Interviewer: The target is the UPF0235 protein GCM10011342_28160 from Aquisalinus, or possibly one domain of it: MPIETIIAVRVQPNASRDAVEGFGPDAAGAPVLRLRITAVPDKGKANKAVVKLLAAATGLPKSAISIIAGDKSRSKTVRFEASPDTVRTALENASKEQGS

The starting design is a 77-residue minibinder: EPLPLFLDVIRRVRRKGREFYLLYAPDTRRWYVAVRKDGRITFYPADELARNKGKPVRSRREAERVAERFVEEEVRR

Predicted structure:
Amino acid sequence: MPIETIIAVRVQPNASRDAVEGFGPDAAGAPVLRLRITAVPDKGKANKAVVKLLAAATGLPKSAISIIAGDKSRSKTVRFEASPDTVRTALENASKEQGS
Amino acid sequence: EPLPLFLDVIRRVRRKGREFYLLYAPDTRRWYVAVRKDGRITFYPADELARNKGKPVRSRREAERVAERFVEEEVRR
């Protein structure tokens, strides 16, 4: 059985705080996980901040989290070495605590 | 139709500089094939790739056959 999950993420850099903001549609109507990060929009720094935030939110090691597309974009595709149920539960809980 | 938020990775293979995914969306019970190259990823509903006379892809075995054909055709290009 597979132990990997892919999700779509939309990132707001230069935010006032690092946070898993919540789930919602992007401008095209596709469901995404919205993240806020304080890091500047330097692609290396922003990507590190995204992985760090998601690791903290899921309890997974950073090595289990990869940005597989959109490394230069605010719209990123992220792969987790964990099941959809695990990832969904952790991110829903983080969103309740950190977002609106 | 937009992609579902969560996609379960059923299979992942590398061929000729590309990474191919067979994906399952548990929320919608739909299958997808994706190809990743040079930091970009493109998703295709398995139903659009299948040659099933309008019948949806319903099983993992069928989805695997669709993905295998897609990989073979893609690497020949």
């Amino acid at each position: 059985m597979p132990i990997e999950t892919i999700i779509a993420v939309r990132v707001q850099p230069n935010a006032s705080r690092d946070a898993v903001e919540g789930f919602g549609p992007d401008a095209a109507g596709a469901p995404v996980l919205r993240l806020r990060i304080t890091a500047v929009p330097d692609k290396g720094k922003a990507n590190k901040a995204v992985v760090k935030l998601l690791a903290a939110a899921t309890g997974l090691p950073k090595s289990a989290i990869s940005i597989i597309a959109g490394d230069k974009s605010r719209s990123k595709t992220v792969r987790f070495e964990a099941s959809p149920d695990t990832v969904r539960t952790a991110l829903e809980n983080a969103s309740k605590e950190q977002g609106s | 139709e937009p992609l579902p938020l969560f996609l379960d990775v059923i299979r992942r293979v590398r061929r000729k500089g590309r990474e191919f995914y067979l994906l399952y969306a548990p929320d919608t019970r739909r299958w997808y094939v994706a190809v990743r190259k040079d930091g970009r990823i493109t998703f295709y509903p398995a139903d659009e790739l299948a040659r099933n006379k309008g019948k949806p892809v319903r099983s993992r075995r069928e989805a695997e056959r669709v993905a295998e054909r897609f990989v073979e055709e893609e690497v020949r290009r």

How does it sit?

Designer: Its first strand pairs with the target's, L7 and V9 making backbone hydrogen bonds to target I6 and E4. Binder L5 and F6 meet a hydrophobic patch around target F23, while charged side chains reach target E4, R79 and R88. All structures and outcomes here are model predictions, and experiments might disagree.

Interviewer: What does L5→A do? This binder loop leucine rests against target F23, P31 and V32.

Designer: Computed binding drops sharply, and the model cannot place the variant reliably. In this sequence, the patch may depend on the leucine's bulk.

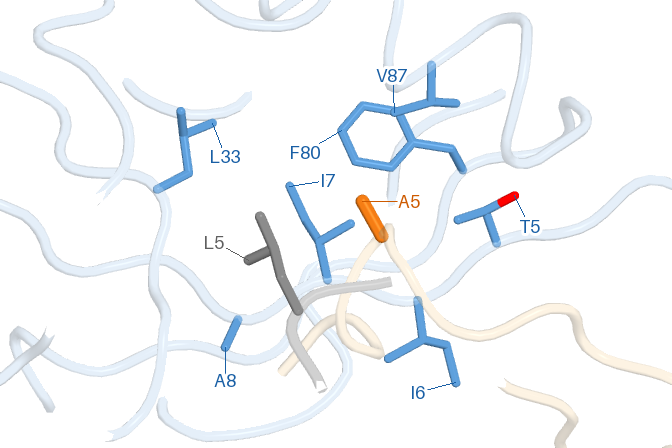
L5→A overlaid on the parent's pose near target I7, A8 and L33, with the old side chain gray, the new one orange and target residues blue. The close-ups each come from a single predicted structure, whose polar contacts are dashed; the text goes by what most predictions agree on, which may be fewer bonds.

Interviewer: And F6→E? The binder's ring touches target I7, F23, V87 and R88.

Designer: It is predicted to be very harmful, again leaving no trustworthy pose. Burying a charge among mostly nonpolar groups is probably too costly, even with an arginine nearby.

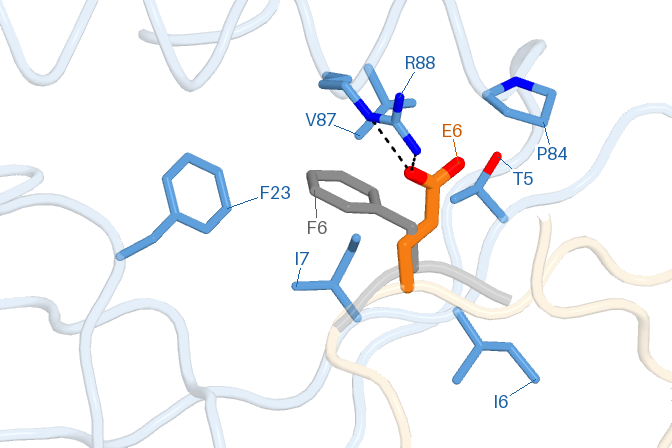
F6→E among target I7, F23, V87 and R88.

Interviewer: What about F6→I, in that same patch?

Designer: Computed binding goes up, and this becomes the parent sequence. Isoleucine contacts target I7, P84 and R88, while binder L5 gains a backbone hydrogen bond to target A8. A compact, branched side chain may let the strands settle together more closely.

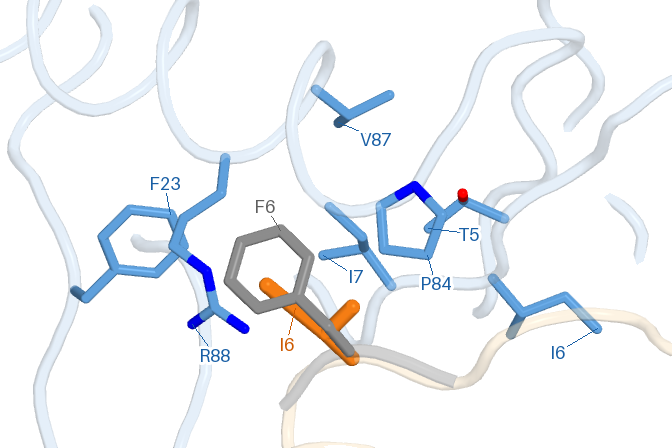
F6→I beside target I7, P84 and R88.

Interviewer: Take L5→F/F43→I. Binder L5 has its patch and that new bond, and F43 just grazes target T77.

Designer: The pair is predicted to be harmful. F5 adds a contact with target G24 but loses the bond to target A8, and I43 makes no lasting contact. The ring may hold the backbone away, though either mutation could be responsible.

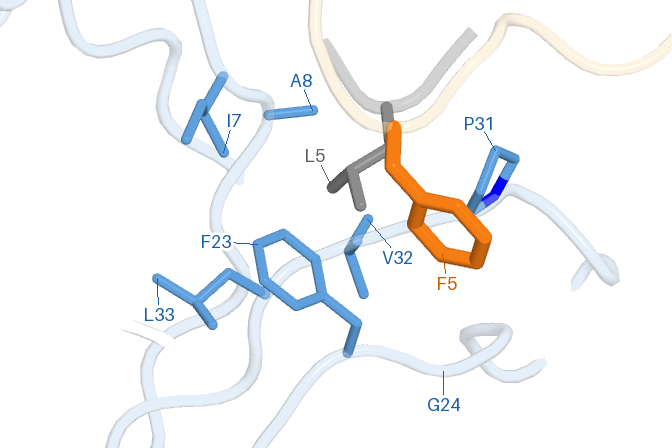
L5→F near target A8, F23, G24, P31 and V32.

Interviewer: What if that light touch on target T77 is changed alone, with F43→N?

Designer: Computed binding falls steeply. Asparagine has no persistent contact with the target, but so small a loss hardly explains the result. Perhaps the phenylalanine supports the binder's own fold.

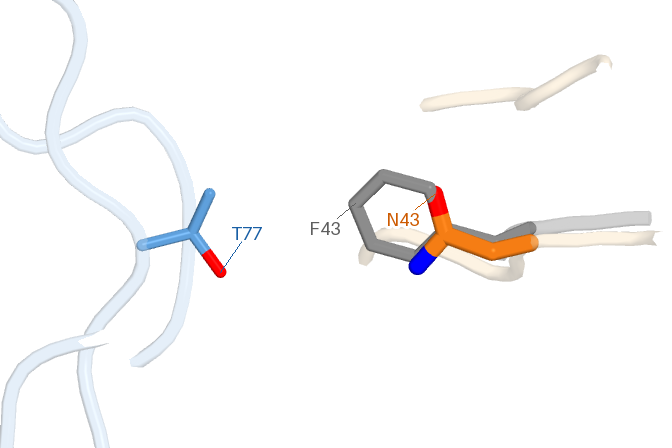
F43→N with target T77.

Interviewer: How does V9→H/D27→E fare? Binder V9 lies along target M1, E4, T5 and I6, and D27 forms a salt bridge with target R88.

Designer: It is predicted to be very harmful, and the pose becomes uncertain. Histidine could disturb the strand pairing, or the longer acid could fit poorly. This variant cannot separate the two.

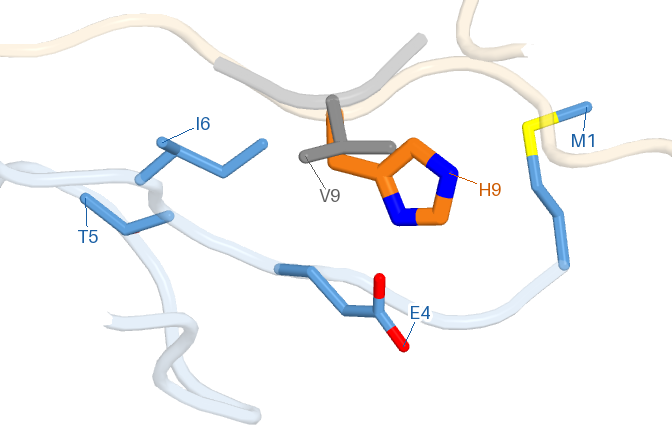
V9→H beside target M1, E4, T5 and I6.

Interviewer: What happens with L7→A, where the binder's backbone bonds to target I6?

Designer: It is predicted to be harmless, with no clear gain, so the parent sequence stays. Alanine keeps the bond and touches target I6, though binder E19 and Y21 lose their polar links to target R79. Position 7 seems to work mainly through its backbone.

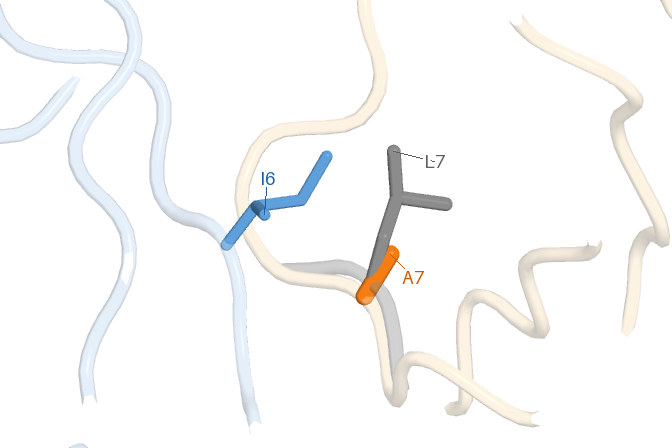
L7→A next to target I6.

Interviewer: Consider R12→E. The binder's arginine pairs with target E4 but sits near the positive target R79.

Designer: Computed binding goes down a long way. Glutamate reverses the arrangement, bridging to R79 while facing E4's like charge. The E4 pairing appears more valuable, perhaps because binder E19 already supplies R79 with a partner.

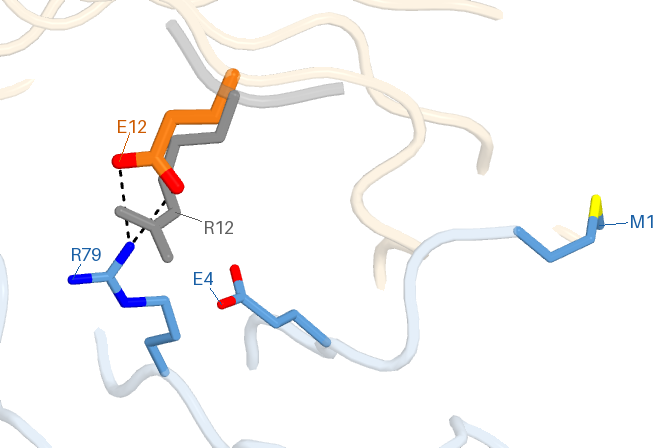
R12→E with target M1, E4 and R79.

Interviewer: And L5→M/Y21→D? Binder L5 occupies the F23 patch, while Y21 leans on target I6 and hydrogen-bonds to target R79.

Designer: Together they are predicted to be strongly harmful. Methionine preserves the leucine's contacts, but aspartate hardly reaches either of the tyrosine's partners. That casts suspicion on Y21→D without isolating it.

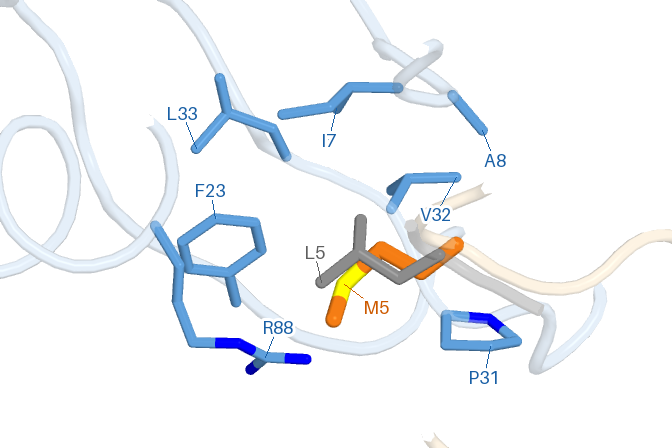
L5→M near target A8, F23, P31 and V32.

Interviewer: What about I6→M/R36→W? Binder I6 meets target I7, P84 and R88, and R36 lies against target I68, hydrogen-bonding to its backbone.

Designer: Computed binding goes down. Both replacements keep those interactions, and methionine adds target T5, so the contacts offer little explanation and neither mutation can be singled out.

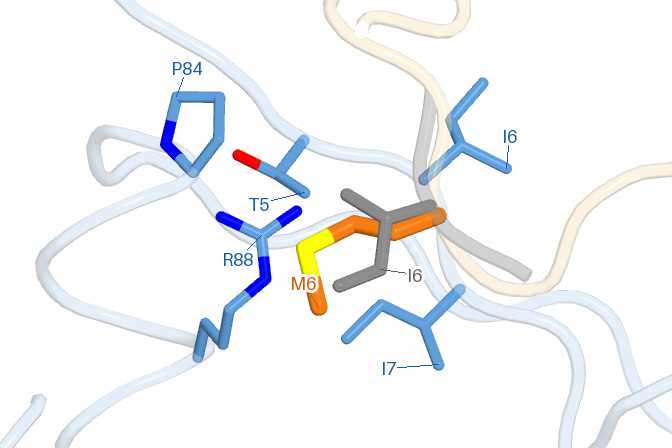
I6→M among target T5, I7, P84 and R88.

Interviewer: Suppose the binder's arginine at target I68 changes alone, as R36→Y.

Designer: That is predicted to do considerable harm. Tyrosine still touches I68, but the hydrogen bond to its backbone disappears, which probably accounts for some of the loss.

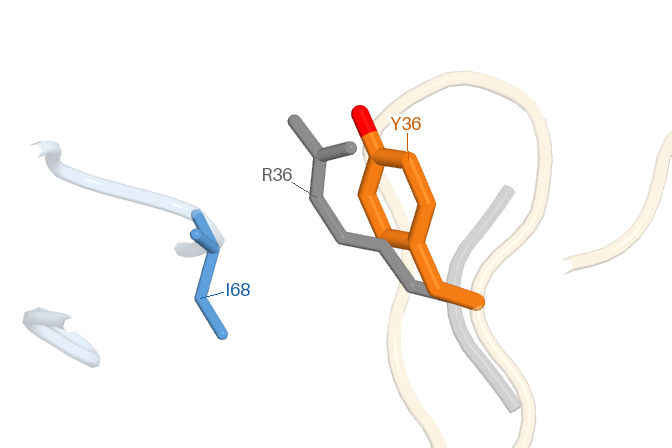
R36→Y beside target I68.

Interviewer: How does R36→K compare, at the same contact?

Designer: Computed binding declines, though less than with tyrosine. Lysine retains both the contact and the bond, while binder E19 loses its bridge to target R79. A hydrogen-bond donor alone seems insufficient, and arginine's reach or broad tip may matter.

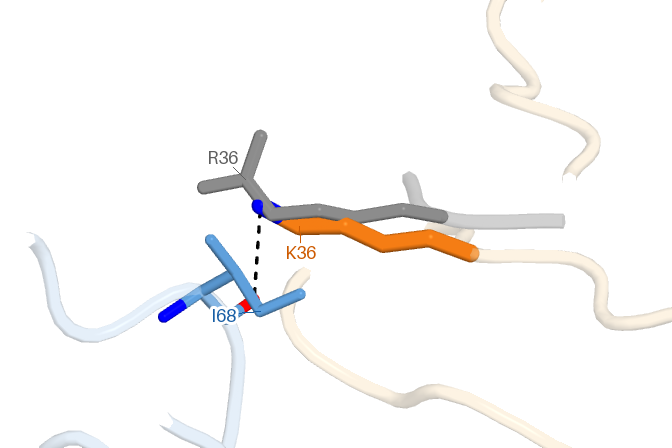
R36→K beside target I68.

Interviewer: What does D27→Q do, at the binder's salt bridge with target R88?

Designer: It is predicted to be harmful. Neutral glutamine only brushes R88, and binder L5 loses its bond to target A8. The charge pair plausibly helps anchor this side of the interface.

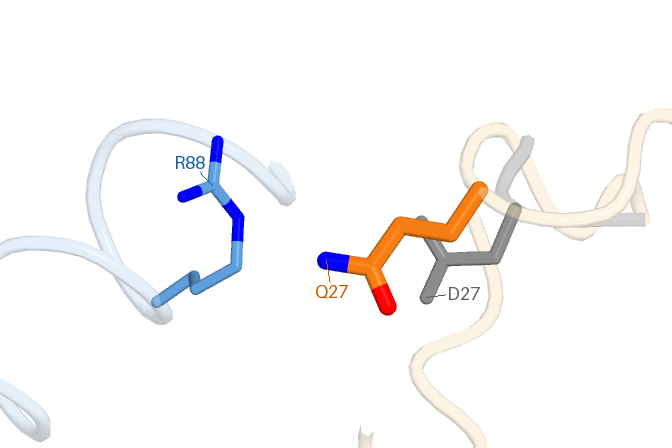
D27→Q near target R88.

Interviewer: And L7→Q, at the binder's backbone link to target I6?

Designer: Computed binding rises, making this the parent sequence. The link remains, binder L23 now touches target I6, and binder G39 bonds to the backbone of target G70. Alanine brought those contacts too, but gave up links to target R79 that glutamine preserves, which may explain the difference.

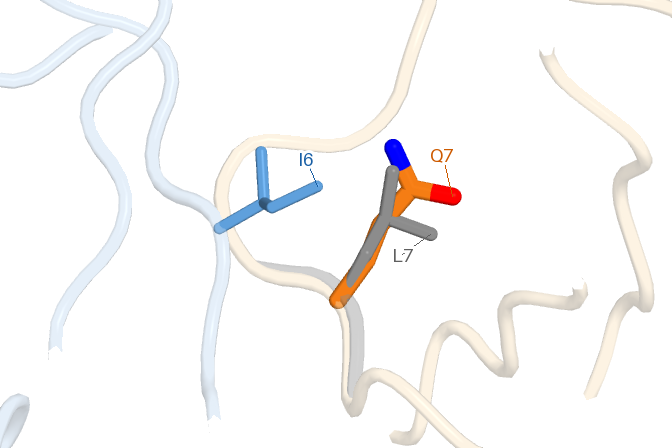
L7→Q next to target I6.

Interviewer: What about L5→V/L23→N? Binder L5 meets target A8, F23, P31 and V32, and L23 meets target I6.

Designer: The combination is predicted to be very harmful, with no dependable pose. Valine's branching could suit the loop poorly, or asparagine could spoil a hydrophobic contact or the fold. The blame cannot be assigned.

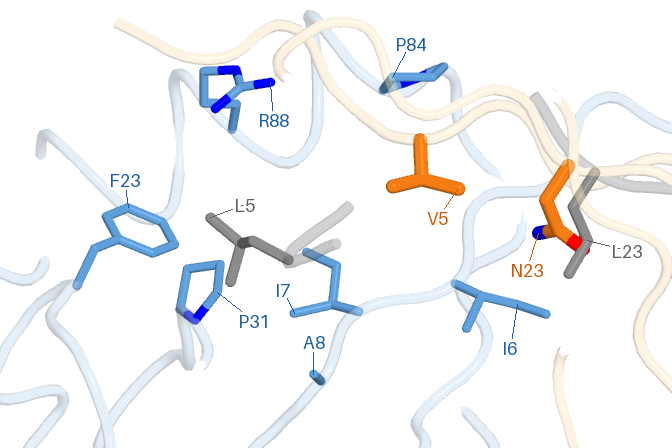
L5→V/L23→N overlaid on the parent's pose near target I6, A8, F23 and P31.

Interviewer: Take L5→A/Q7→L. Binder L5 has those same partners, and Q7 bonds to the backbone of target I6.

Designer: This is predicted to be helpful and becomes the parent sequence. Alanine keeps all the leucine's partners, L7 keeps the backbone bond, and binder I6 gains target F23. With L7 restored, only A5 separates this variant from the earlier F6→I parent, which it also surpasses. So a mutation that is very harmful beside F6 appears helpful beside I6, perhaps because the two neighbors adjust to the patch together.

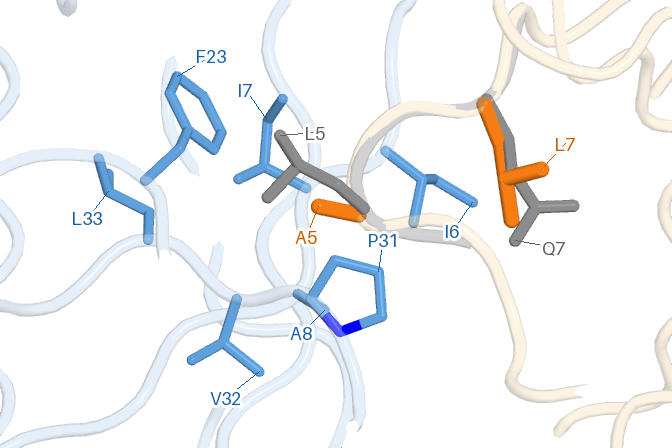
L5→A/Q7→L near target I6, A8, F23, P31 and V32.

Interviewer: What happens with D8→A/K16→G? Binder D8 touches target P84, and K16 has no regular partner on the target.

Designer: Computed binding is essentially unchanged, and the parent sequence stands. Alanine still meets P84, and glycine makes no lasting contact. Neither charge looks essential, although opposing effects could cancel.

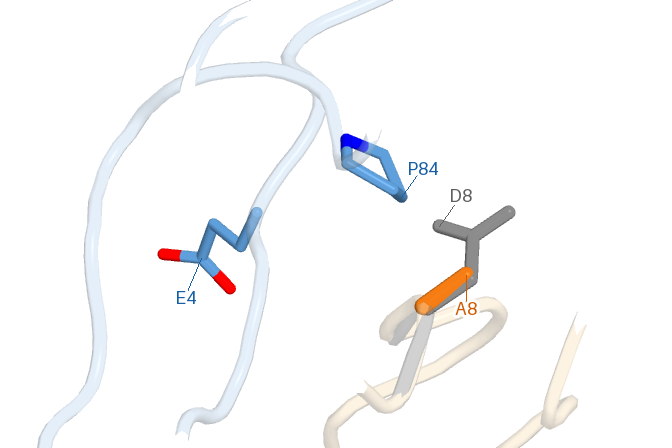
D8→A with target E4 and P84.

Interviewer: And R36→F, where the binder's arginine holds the backbone of target I68?

Designer: Computed binding falls sharply. Phenylalanine scarcely meets I68, and binder E19 loses its bridge to target R79. This ring cannot donate the hydrogen bond, and as with tyrosine, losing that bond seems costly.

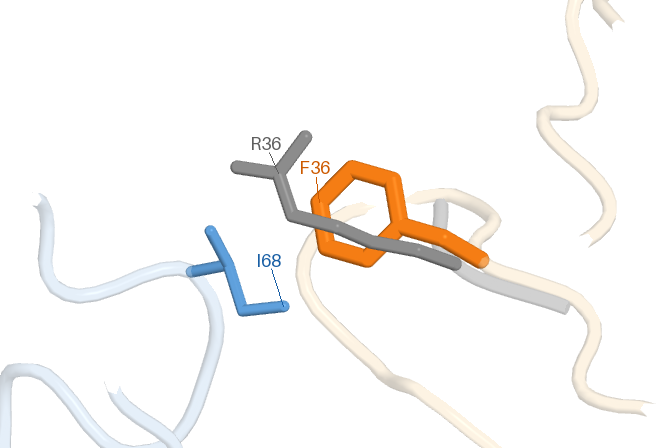
R36→F beside target I68.

Interviewer: Which design comes out best overall?

Designer: The one carrying L5→A/F6→I relative to the start. Its predicted binding is far better, and its interface is modelled with confidence: EPLPAILDVIRRVRRKGREFYLLYAPDTRRWYVAVRKDGRITFYPADELARNKGKPVRSRREAERVAERFVEEEVRR

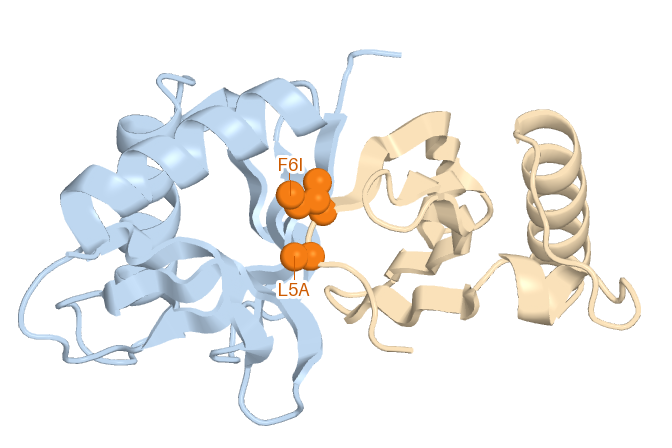
The final complex, with the target pale blue, the binder pale orange and the side chains that differ from the start as orange spheres.

Interviewer: What does this target want from a binder?

Designer: The predictions favor backbone pairing from binder positions 5, 7 and 9 to target A8, I6 and E4. At the hydrophobic patch around target F23, they favor a compact isoleucine at binder position 6 and, alongside it, a small alanine at 5. Position 7 tolerates varied side chains.

Around that core, they favor binder R12 facing target E4, an acidic D27 facing target R88, and R36 bonding to the backbone of target I68. Binder E19 and Y21 engage target R79 in the best design, though neither is changed alone, and F43 seems worth keeping despite its slight contact. They argue against an acid at binder position 6 or 12, an aromatic ring at 36, asparagine at 43, and shrinking position 5 while 6 is still phenylalanine.